The target is a tail assembly chaperone from Amycolatopsis, or possibly one domain of it.

Target sequence: MTNTYSLDSLKADLDKEFAPLKLEVAGEELVLRNLMRVGEKDREAVLGALKAVEALNIDEENTSPEDISVLARHIETILVIVTANGKGQKLADAVNGDVALSMRIVELWVEATQPGEAENSPA

Starting minibinder: DSSVKALVFIVALLLFLIGVLRQLAIKAKRKGNDDEEEEEIEEIMEKLAEKAEKIEKKYEKAKKEE

The two are predicted to dock like this:
Amino acid sequence: MTNTYSLDSLKADLDKEFAPLKLEVAGEELVLRNLMRVGEKDREAVLGALKAVEALNIDEENTSPEDISVLARHIETILVIVTANGKGQKLADAVNGDVALSMRIVELWVEATQPGEAENSPA
Amino acid sequence: DSSVKALVFIVALLLFLIGVLRQLAIKAKRKGNDDEEEEEIEEIMEKLAEKAEKIEKKYEKAKKEE
Repeated sequence: MTNTYSLDSLKADLDKEFAPLKLEVAGEELVLRNLMRVGEKDREAVLGALKAVEALNIDEENTSPEDISVLARHIETILVIVTANGKGQKLADAVNGDVALSMRIVELWVEATQPGEAENSPA
Repeated sequence: DSSVKALVFIVALLLFLIGVLRQLAIKAKRKGNDDEEEEEIEEIMEKLAEKAEKIEKKYEKAKKEE
């Protein structure tokens, strides 16, 4: 029945078109959703974190190790927001302020969620 | 060396955030009636790209001096 749909089959189709990043954390698979699959409030929260980054006074004259920590916190916030099923805190707890880990996760998330054309990471 | 590593991390983080913004712009464009948000996102992308570019130039200068 090609014209009969279930909500589960529609979700499966969307997972193919708007792929998430699936990440195993402490024996559990967490799903970092494609931005096309998050709701409006979560999207606004992600944009809010990005606006906070833009407001930072970081440039070639004002870079410091503290800037890395601040950027990583905003990245962690974004990752928490996009993690499905309310599991963002489990991801945040596992990352535990590890900047290199946050950076790697967001790199993988961006690559996995690119629509139809992969954007190569700087790595 | 540690200051060069900081520049590399900051540039990498900014590039990843620009990637997130690109995905947000695509989402806003697909809604078709959210042009203000798309413009806001593009402005933020441009400002972050400027920061990253300036820091990359500092990184290249610092790397040559090593």

All structures and binding outcomes here are computational predictions, and none has been measured.

## Trial 1: K58Q

Lys58, on the binder's second helix, lay against the target's Glu60 and hydrogen-bonded to its backbone. With K58Q, predicted association was less favorable than for the starting design, which remained the current lead. The variant could not be placed reliably on the target. Losing a positive charge beside an acidic loop may have mattered, at least in this version of the binder.

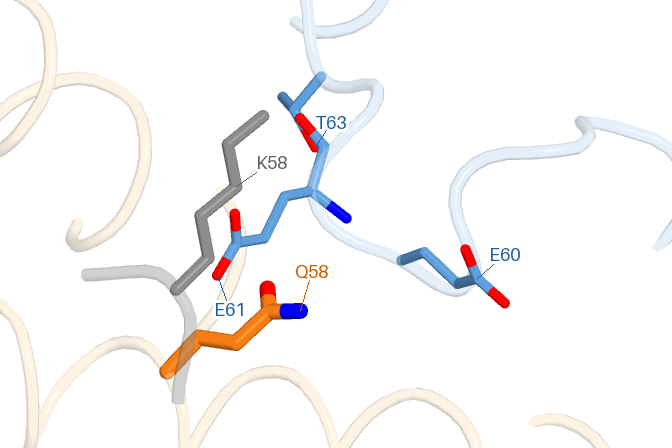
K58Q near the target's Glu60, Glu61 and Thr63, with the old side chain in gray, the new one in orange and target residues in blue. In every panel, a dashed line is a polar contact in that particular model; the discussion ignores those that don't recur across predictions.

## Trial 2: I10T

Ile10, on the binder's first helix, touched the target's Thr63, Ile68 and Leu71. Introducing I10T was predicted to impair binding, and the swap was dropped. No dependable bound structure emerged. Threonine is smaller and more polar than isoleucine, so it probably covered this greasy patch less well.

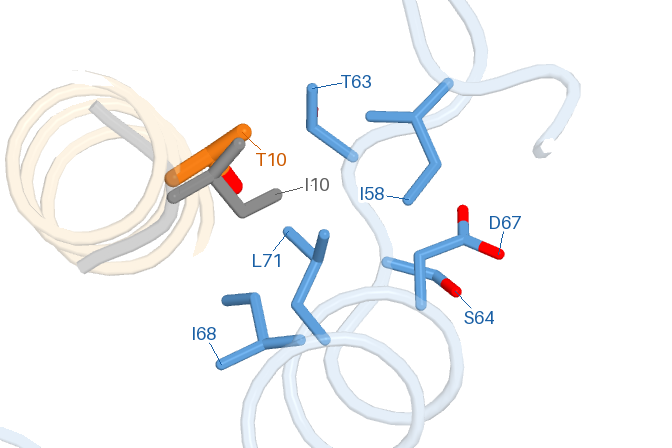
I10T among the target's Thr63, Ile68 and Leu71.

## Trial 3: L17F

The binder's Leu17 sat midway along the first helix, against the target's Leu50, Val53 and Ile75. Compared with the current lead, the L17F binder showed a gain in predicted affinity and took its place. Phenylalanine kept those neighbors and also reached the target's Leu71, His74 and Ile78. The ring apparently filled hydrophobic space between two target helices that leucine had left open.

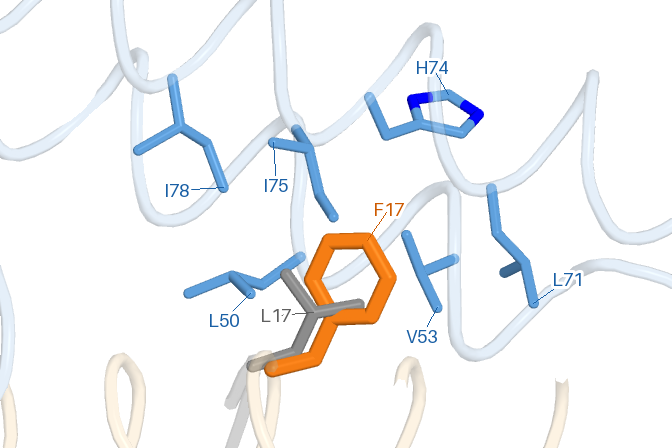
L17F with the target's Leu50, Val53, Leu71, His74, Ile75 and Ile78.

## Trial 4: R30Y

The binder's Arg30 formed a salt bridge with the target's Glu17 and rested on its Phe18 and Met36. The R30Y variant's predicted engagement held about steady, so the current lead stayed. Tyrosine lost the salt bridge but still touched Phe18 and Met36, suggesting that the charge pair added little or that the ring made up for it.

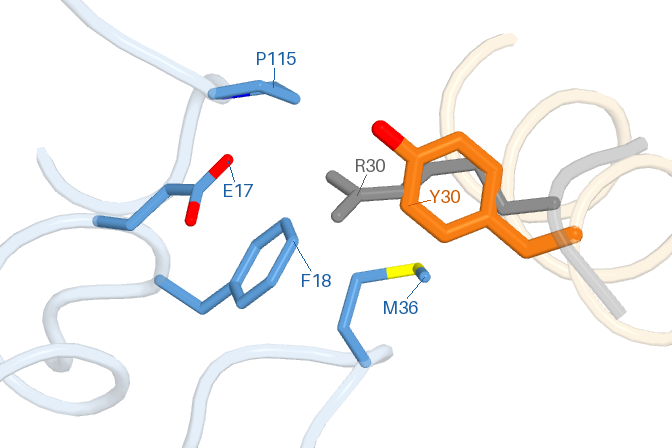
R30Y beside the target's Glu17, Phe18 and Met36.

## Trial 5: L13F and F17L

The binder's Leu13 touched the target's Ile68, Leu71, Ile75 and Met103, while Phe17 occupied the neighboring pocket. With L13F and F17L, which moved the ring back one helical turn, the modelled hold loosened, and neither swap was kept.

Phe13 gained the target's Ala72, Val99 and Val106 but left Ile68, and Leu17 gave up Leu71, His74 and Ile78. Undoing the earlier gain at position 17 could explain the result, so the effect of Phe13 alone remained unknown.

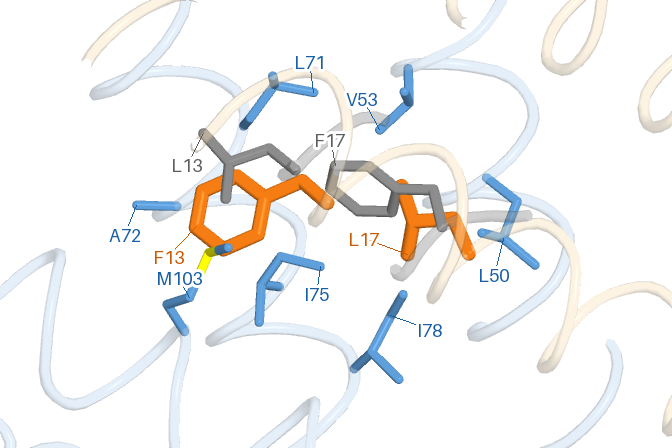
L13F and F17L near the target's Leu50, Val53, Leu71, Ile75 and Met103.

## Trial 6: L7F, R30A, K31L and E40M

The binder's Leu7 touched the target's Thr63, and Arg30 met its Glu17, Phe18 and Met36. The binder's Lys31 sat near the target's like-charged Arg43, and Glu40 paired with the target's Lys51. With L7F, R30A, K31L and E40M together, predicted association was disfavored relative to the current lead, and the set was discarded.

Phe7 found no new partner, Ala30 only grazed the target's Met36, and Leu31 had no lasting target contact. Met40 lay against the target's Leu47 and Lys51 without a salt bridge. The lost packing and charge pairs may have added up, but no one swap could be blamed.

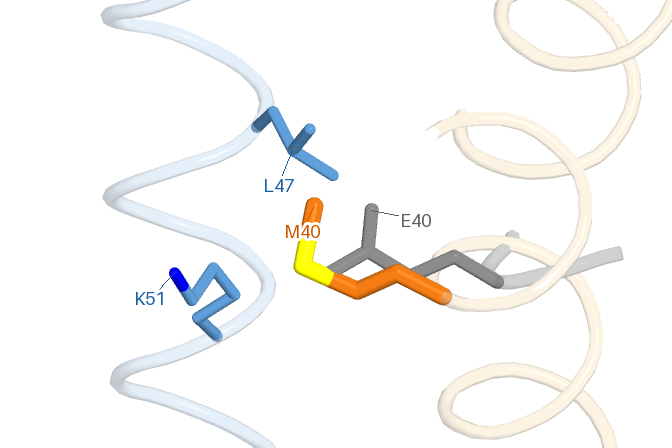
E40M beside the target's Leu47 and Lys51.

## Trial 7: F16L

The binder's Phe16 rested on the target's Met103, Val106 and Glu107. Introducing F16L improved predicted binding, making this the current lead. Leucine touched the same residues, and the binder's Ile10 regained a contact with the target's Ile68. The smaller side chain may have let the helix settle better, though the contacts offered no clear explanation.

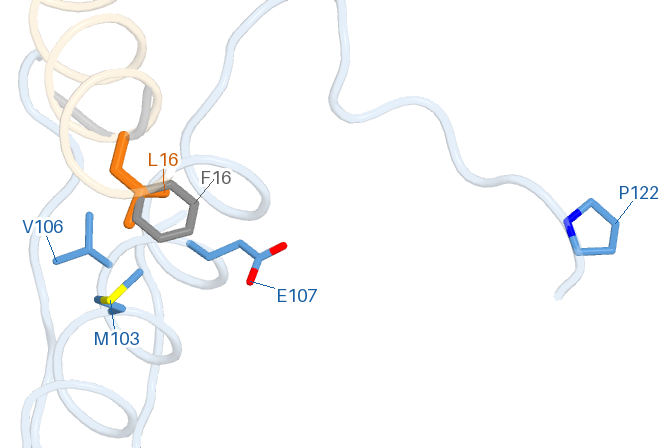
F16L against the target's Met103, Val106 and Glu107.

## Trial 8: L24K

Leu24, farther along the binder's first helix, nestled against the target's Leu35 and Leu47. Compared with the current lead, the L24K binder showed a large loss of predicted affinity and was set aside. Its position on the target was uncertain. Lysine would have put a charge among hydrophobic side chains and near the target's positive Arg43, a likely mismatch on both grounds.

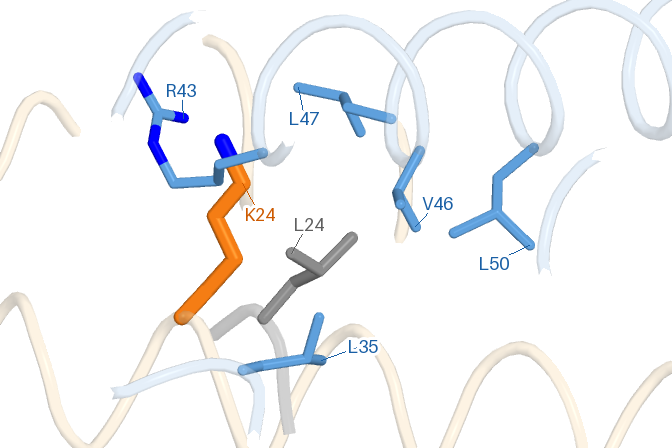
L24K laid onto the earlier design's pose, near the target's Leu35, Arg43 and Leu47.

## Trial 9: Q23E and K58L

The binder's Gln23 brushed the target's Leu35, Val110, Thr113 and Gln114, and Lys58 still held the backbone of its Glu60. With Q23E and K58L, predicted engagement faded sharply, and the current lead stayed. No trustworthy complex was obtained. A negative charge at 23 may have been costly to shield from water, and leucine at 58 could offer an acidic loop no side-chain hydrogen bond, but their effects were not separated.

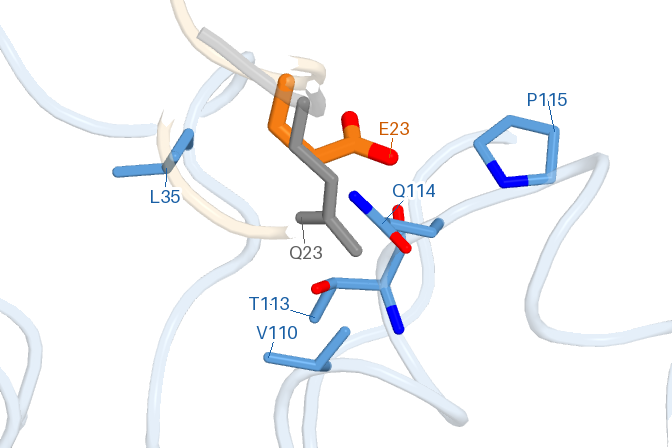
Q23E near the target's Leu35, Val110, Thr113 and Gln114.

## Trial 10: E40Q

Glu40, on the binder's second helix, made a salt bridge with the target's Lys51. With E40Q, the modelled hold was essentially unchanged, and the swap was not adopted. Glutamine still lay against that lysine and hydrogen-bonded to it, so a neutral polar partner seemed to serve about as well as a charged one.

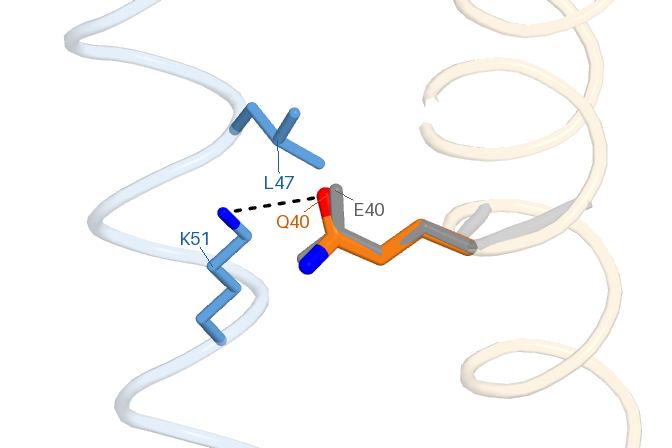
E40Q beside the target's Leu47 and Lys51.

## Trial 11: L16H, R22M, Q23E and L24Y

The binder's Leu16 touched the target's Met103, Val106 and Glu107, while Arg22 had no regular partner on the target. Gln23 skimmed the region around the target's Thr113, and Leu24 met its Leu35 and Leu47. With L16H, R22M, Q23E and L24Y, predicted association was strongly disfavored, and none was carried forward.

The binding arrangement could not be resolved. Histidine brought polarity to a largely hydrophobic contact, tyrosine may have crowded the leucine site, and Glu23 had now appeared in two steep declines. Any of these could have contributed.

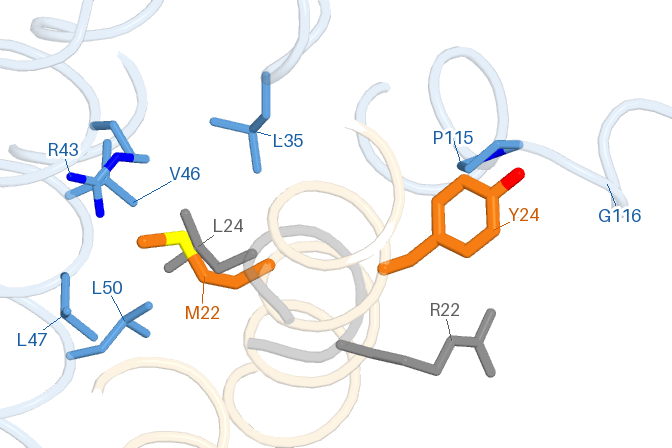
L24Y and R22M laid onto the earlier design's pose, near the target's Leu35, Arg43, Leu47 and Pro115.

## Trial 12: A6I, V20I, Q23N and K58Q

The binder's Ala6 touched the target's Pro65, and Val20 met its Leu50 and Trp109. Gln23 made only glancing contacts, and Lys58 bonded to the backbone of the target's Glu60. Introducing A6I, V20I, Q23N and K58Q together improved predicted binding, and all four entered the current lead.

Ile6 spread across the target's Thr63, Ser64, Pro65 and Ile68, while Ile20 reached its Ile78, Val106 and Trp109. Asn23 settled on the target's Pro115, and Gln58 on its Glu60 and Glu61. Fuller hydrophobic packing was a plausible cause, although no swap was isolated. K58Q had hurt on its own in the first trial, so it may have been outweighed here or behaved differently in this setting.

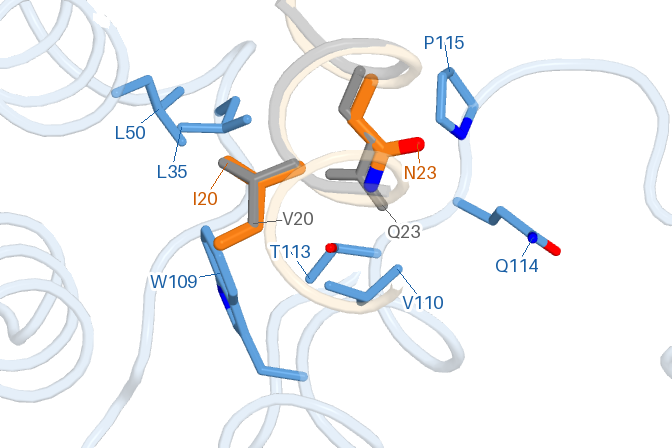
V20I and Q23N near the target's Leu50, Trp109, Val110, Thr113 and Pro115.

## Trial 13: I55F

Ile55, on the binder's second helix, touched the target's Glu60. Compared with the current lead, the I55F binder gained predicted affinity, and the swap was carried forward. Phenylalanine lay across the target's Ile58, Glu60 and Thr63. Even an acidic loop has nonpolar surface, and the broad ring probably covered more of it.

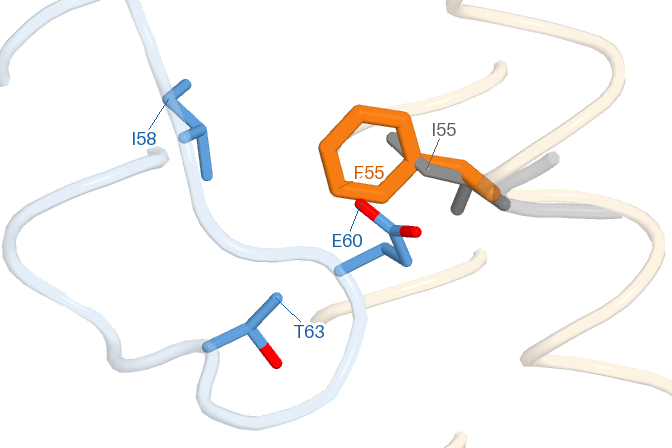
I55F against the target's Ile58, Glu60 and Thr63.

## Trial 14: S3K and K27T

The binder's Ser3 made no consistent contact with the target, while Lys27 lay against the target's Leu35, Met36 and Arg43. With S3K and K27T, predicted engagement intensified, and this variant became the current lead.

Lys3 also stayed clear of the target. Thr27 kept Leu35 and Met36 but no longer touched Arg43, and the binder's Asn23 gained a hydrogen bond to the backbone of the target's Val110. Removing a positive charge beside Arg43 may have helped, though an indirect contribution from Lys3 could not be excluded.

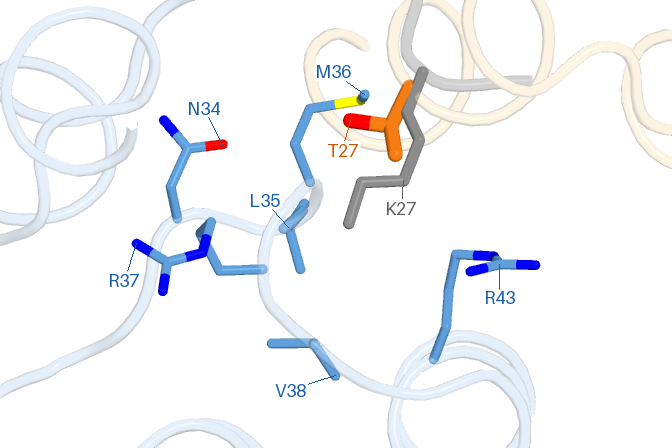
K27T near the target's Leu35, Met36 and Arg43.

## Trial 15: F17W, R30N, E40A and F55H

The binder's Phe17 filled the pocket between the target's Leu50 and Ile75, and Phe55 covered its loop from Ile58 to Thr63. Arg30 touched the target's Met36, and Glu40 paired with its Lys51. With F17W, R30N, E40A and F55H, the modelled hold loosened greatly, and the current lead was retained.

The variant had no well-defined bound position. Tryptophan may have overfilled a pocket that suited phenylalanine, histidine made the loop contact more polar, and alanine could not form the salt bridge. Which change mattered most was unclear.

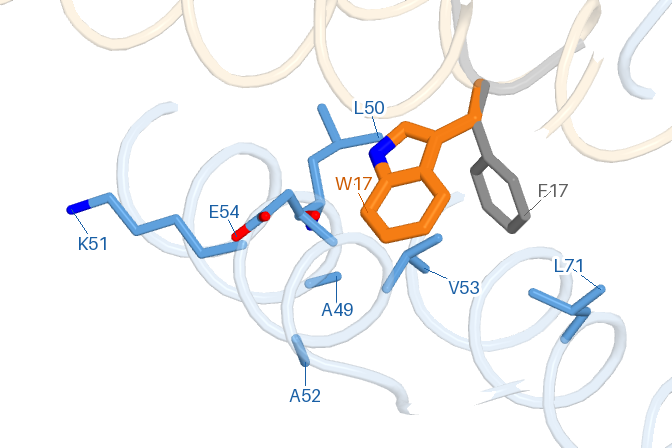
F17W laid onto the earlier design's pose, near the target's Leu50, Val53 and Leu71.

## Trial 16: K54R

The binder's Lys54 leaned on the target's Glu60. With K54R, predicted association was on par with the current lead, which stayed. Arginine formed a salt bridge with Glu60, while the bridge between the binder's Glu37 and the target's Arg43 disappeared. These changes may have cancelled, or both pairs may have been worth little in competition with water.

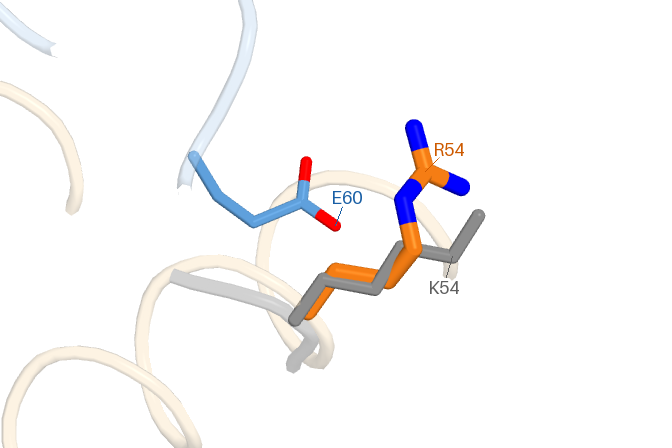
K54R beside the target's Glu60.

## Trial 17: L21A

The binder's Leu21 rested on the target's Leu50. Introducing L21A had no appreciable effect on predicted binding, and leucine was kept. Alanine scarcely reached Leu50, but the binder's Ile44 now touched it. That neighbor may have compensated for the missing bulk.

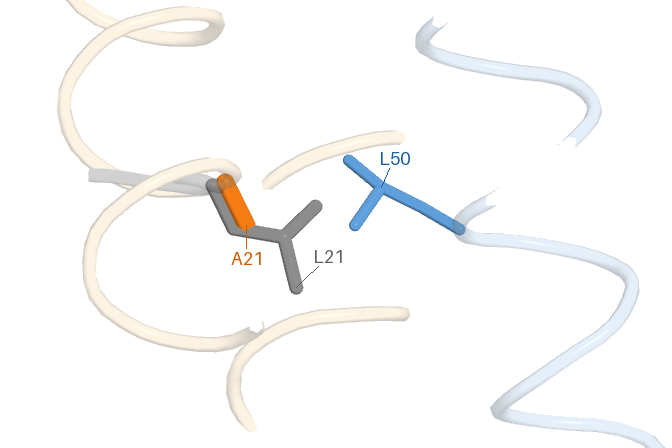
L21A beside the target's Leu50.

## Trial 18: F9I

The binder's Phe9 touched the target's Ile68, Val99 and Met103. Compared with the current lead, the F9I binder showed little change in predicted affinity and did not replace it. Isoleucine kept Ile68 and Met103 but lost Val99, while the binder's Thr27 gained a hydrogen bond to the target's Arg43. Hydrophobic cover seemed to suffice here, with or without a ring.

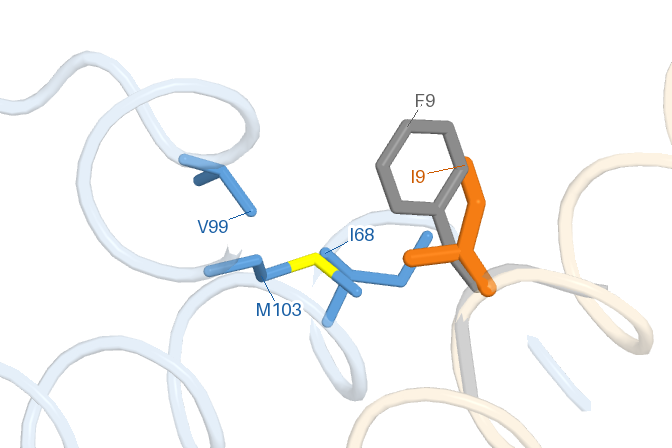
F9I near the target's Ile68, Val99 and Met103.

## Trial 19: E37V and K51L

The binder's Glu37 formed a salt bridge with the target's Arg43, and the binder's Lys51 hydrogen-bonded to the backbone of the target's Leu56. With E37V and K51L, predicted engagement remained about level, so neither was adopted.

Val37 lost touch with the target, while Leu51 settled against the target's Ile58. The binder's Lys47 also regained a salt bridge with the target's Glu54. The original polar links were either minor or offset by the new contacts.

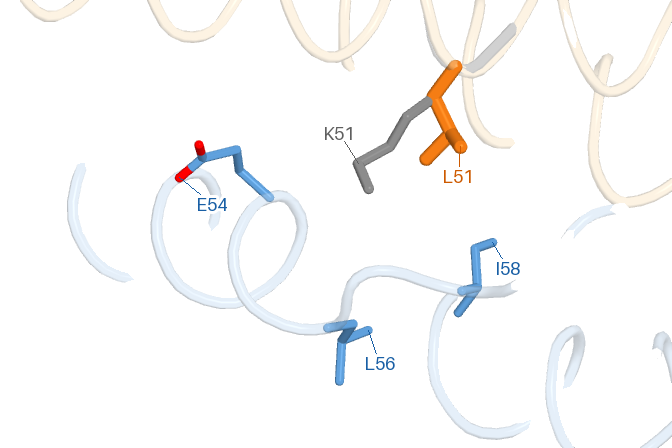
K51L near the target's Glu54, Leu56 and Ile58.

## What this target wants from a binder

The best design overall came from trial 14 and carried S3K, A6I, F16L, L17F, V20I, Q23N, K27T, I55F and K58Q. It was predicted to bind far better than the starting design, with a confidently modelled interface.

Final sequence: DSKVKILVFIVALLLLFIGILRNLAITAKRKGNDDEEEEEIEEIMEKLAEKAEKFEKQYEKAKKEE

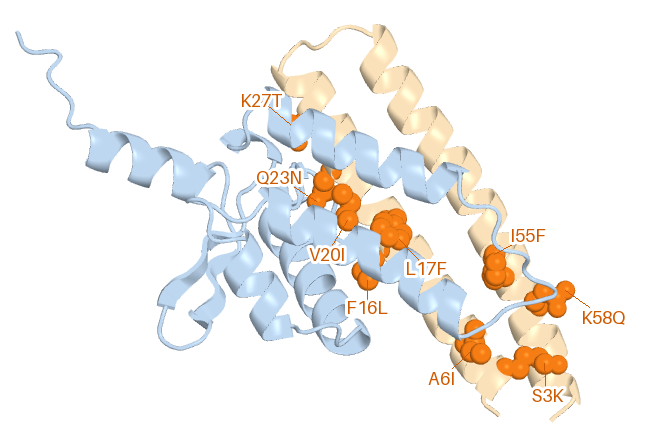
The whole final complex, with the target in pale blue, the binder in pale orange and the side chains that differ from the start as orange spheres.

The predictions favor a continuous hydrophobic face on the binder's first helix, formed by positions 6, 9, 10, 13, 16, 17, 20 and 24, with each side chain sized to its site. Single swaps support phenylalanine over leucine at 17, among the target's Leu50, Val53 and Ile75, but leucine over phenylalanine at 16. They also support keeping isoleucine at 10 and leucine at 24. Isoleucines at 6 and 20 extend this face, although their support comes only from a combined change.

On the binder's second helix, the predictions favor phenylalanine at 55 to cover the target's loop from Ile58 to Thr63. Near the end of the first helix, the best design uses small, neutral polar residues, Asn23 and Thr27, though neither was tested alone. Binder positions 9, 21, 30, 37, 40, 51 and 54 tolerated at least one alternative, and gaining or losing a salt bridge at the edge was not enough by itself to shift predicted binding.

The clearest thing to avoid is charge or polarity on the hydrophobic face, as with lysine at 24 or threonine at 10. Glutamate at 23, tryptophan at 17, tyrosine at 24 and histidine at 16 or 55 also warrant caution, though each appeared only in combinations that were predicted to bind far worse.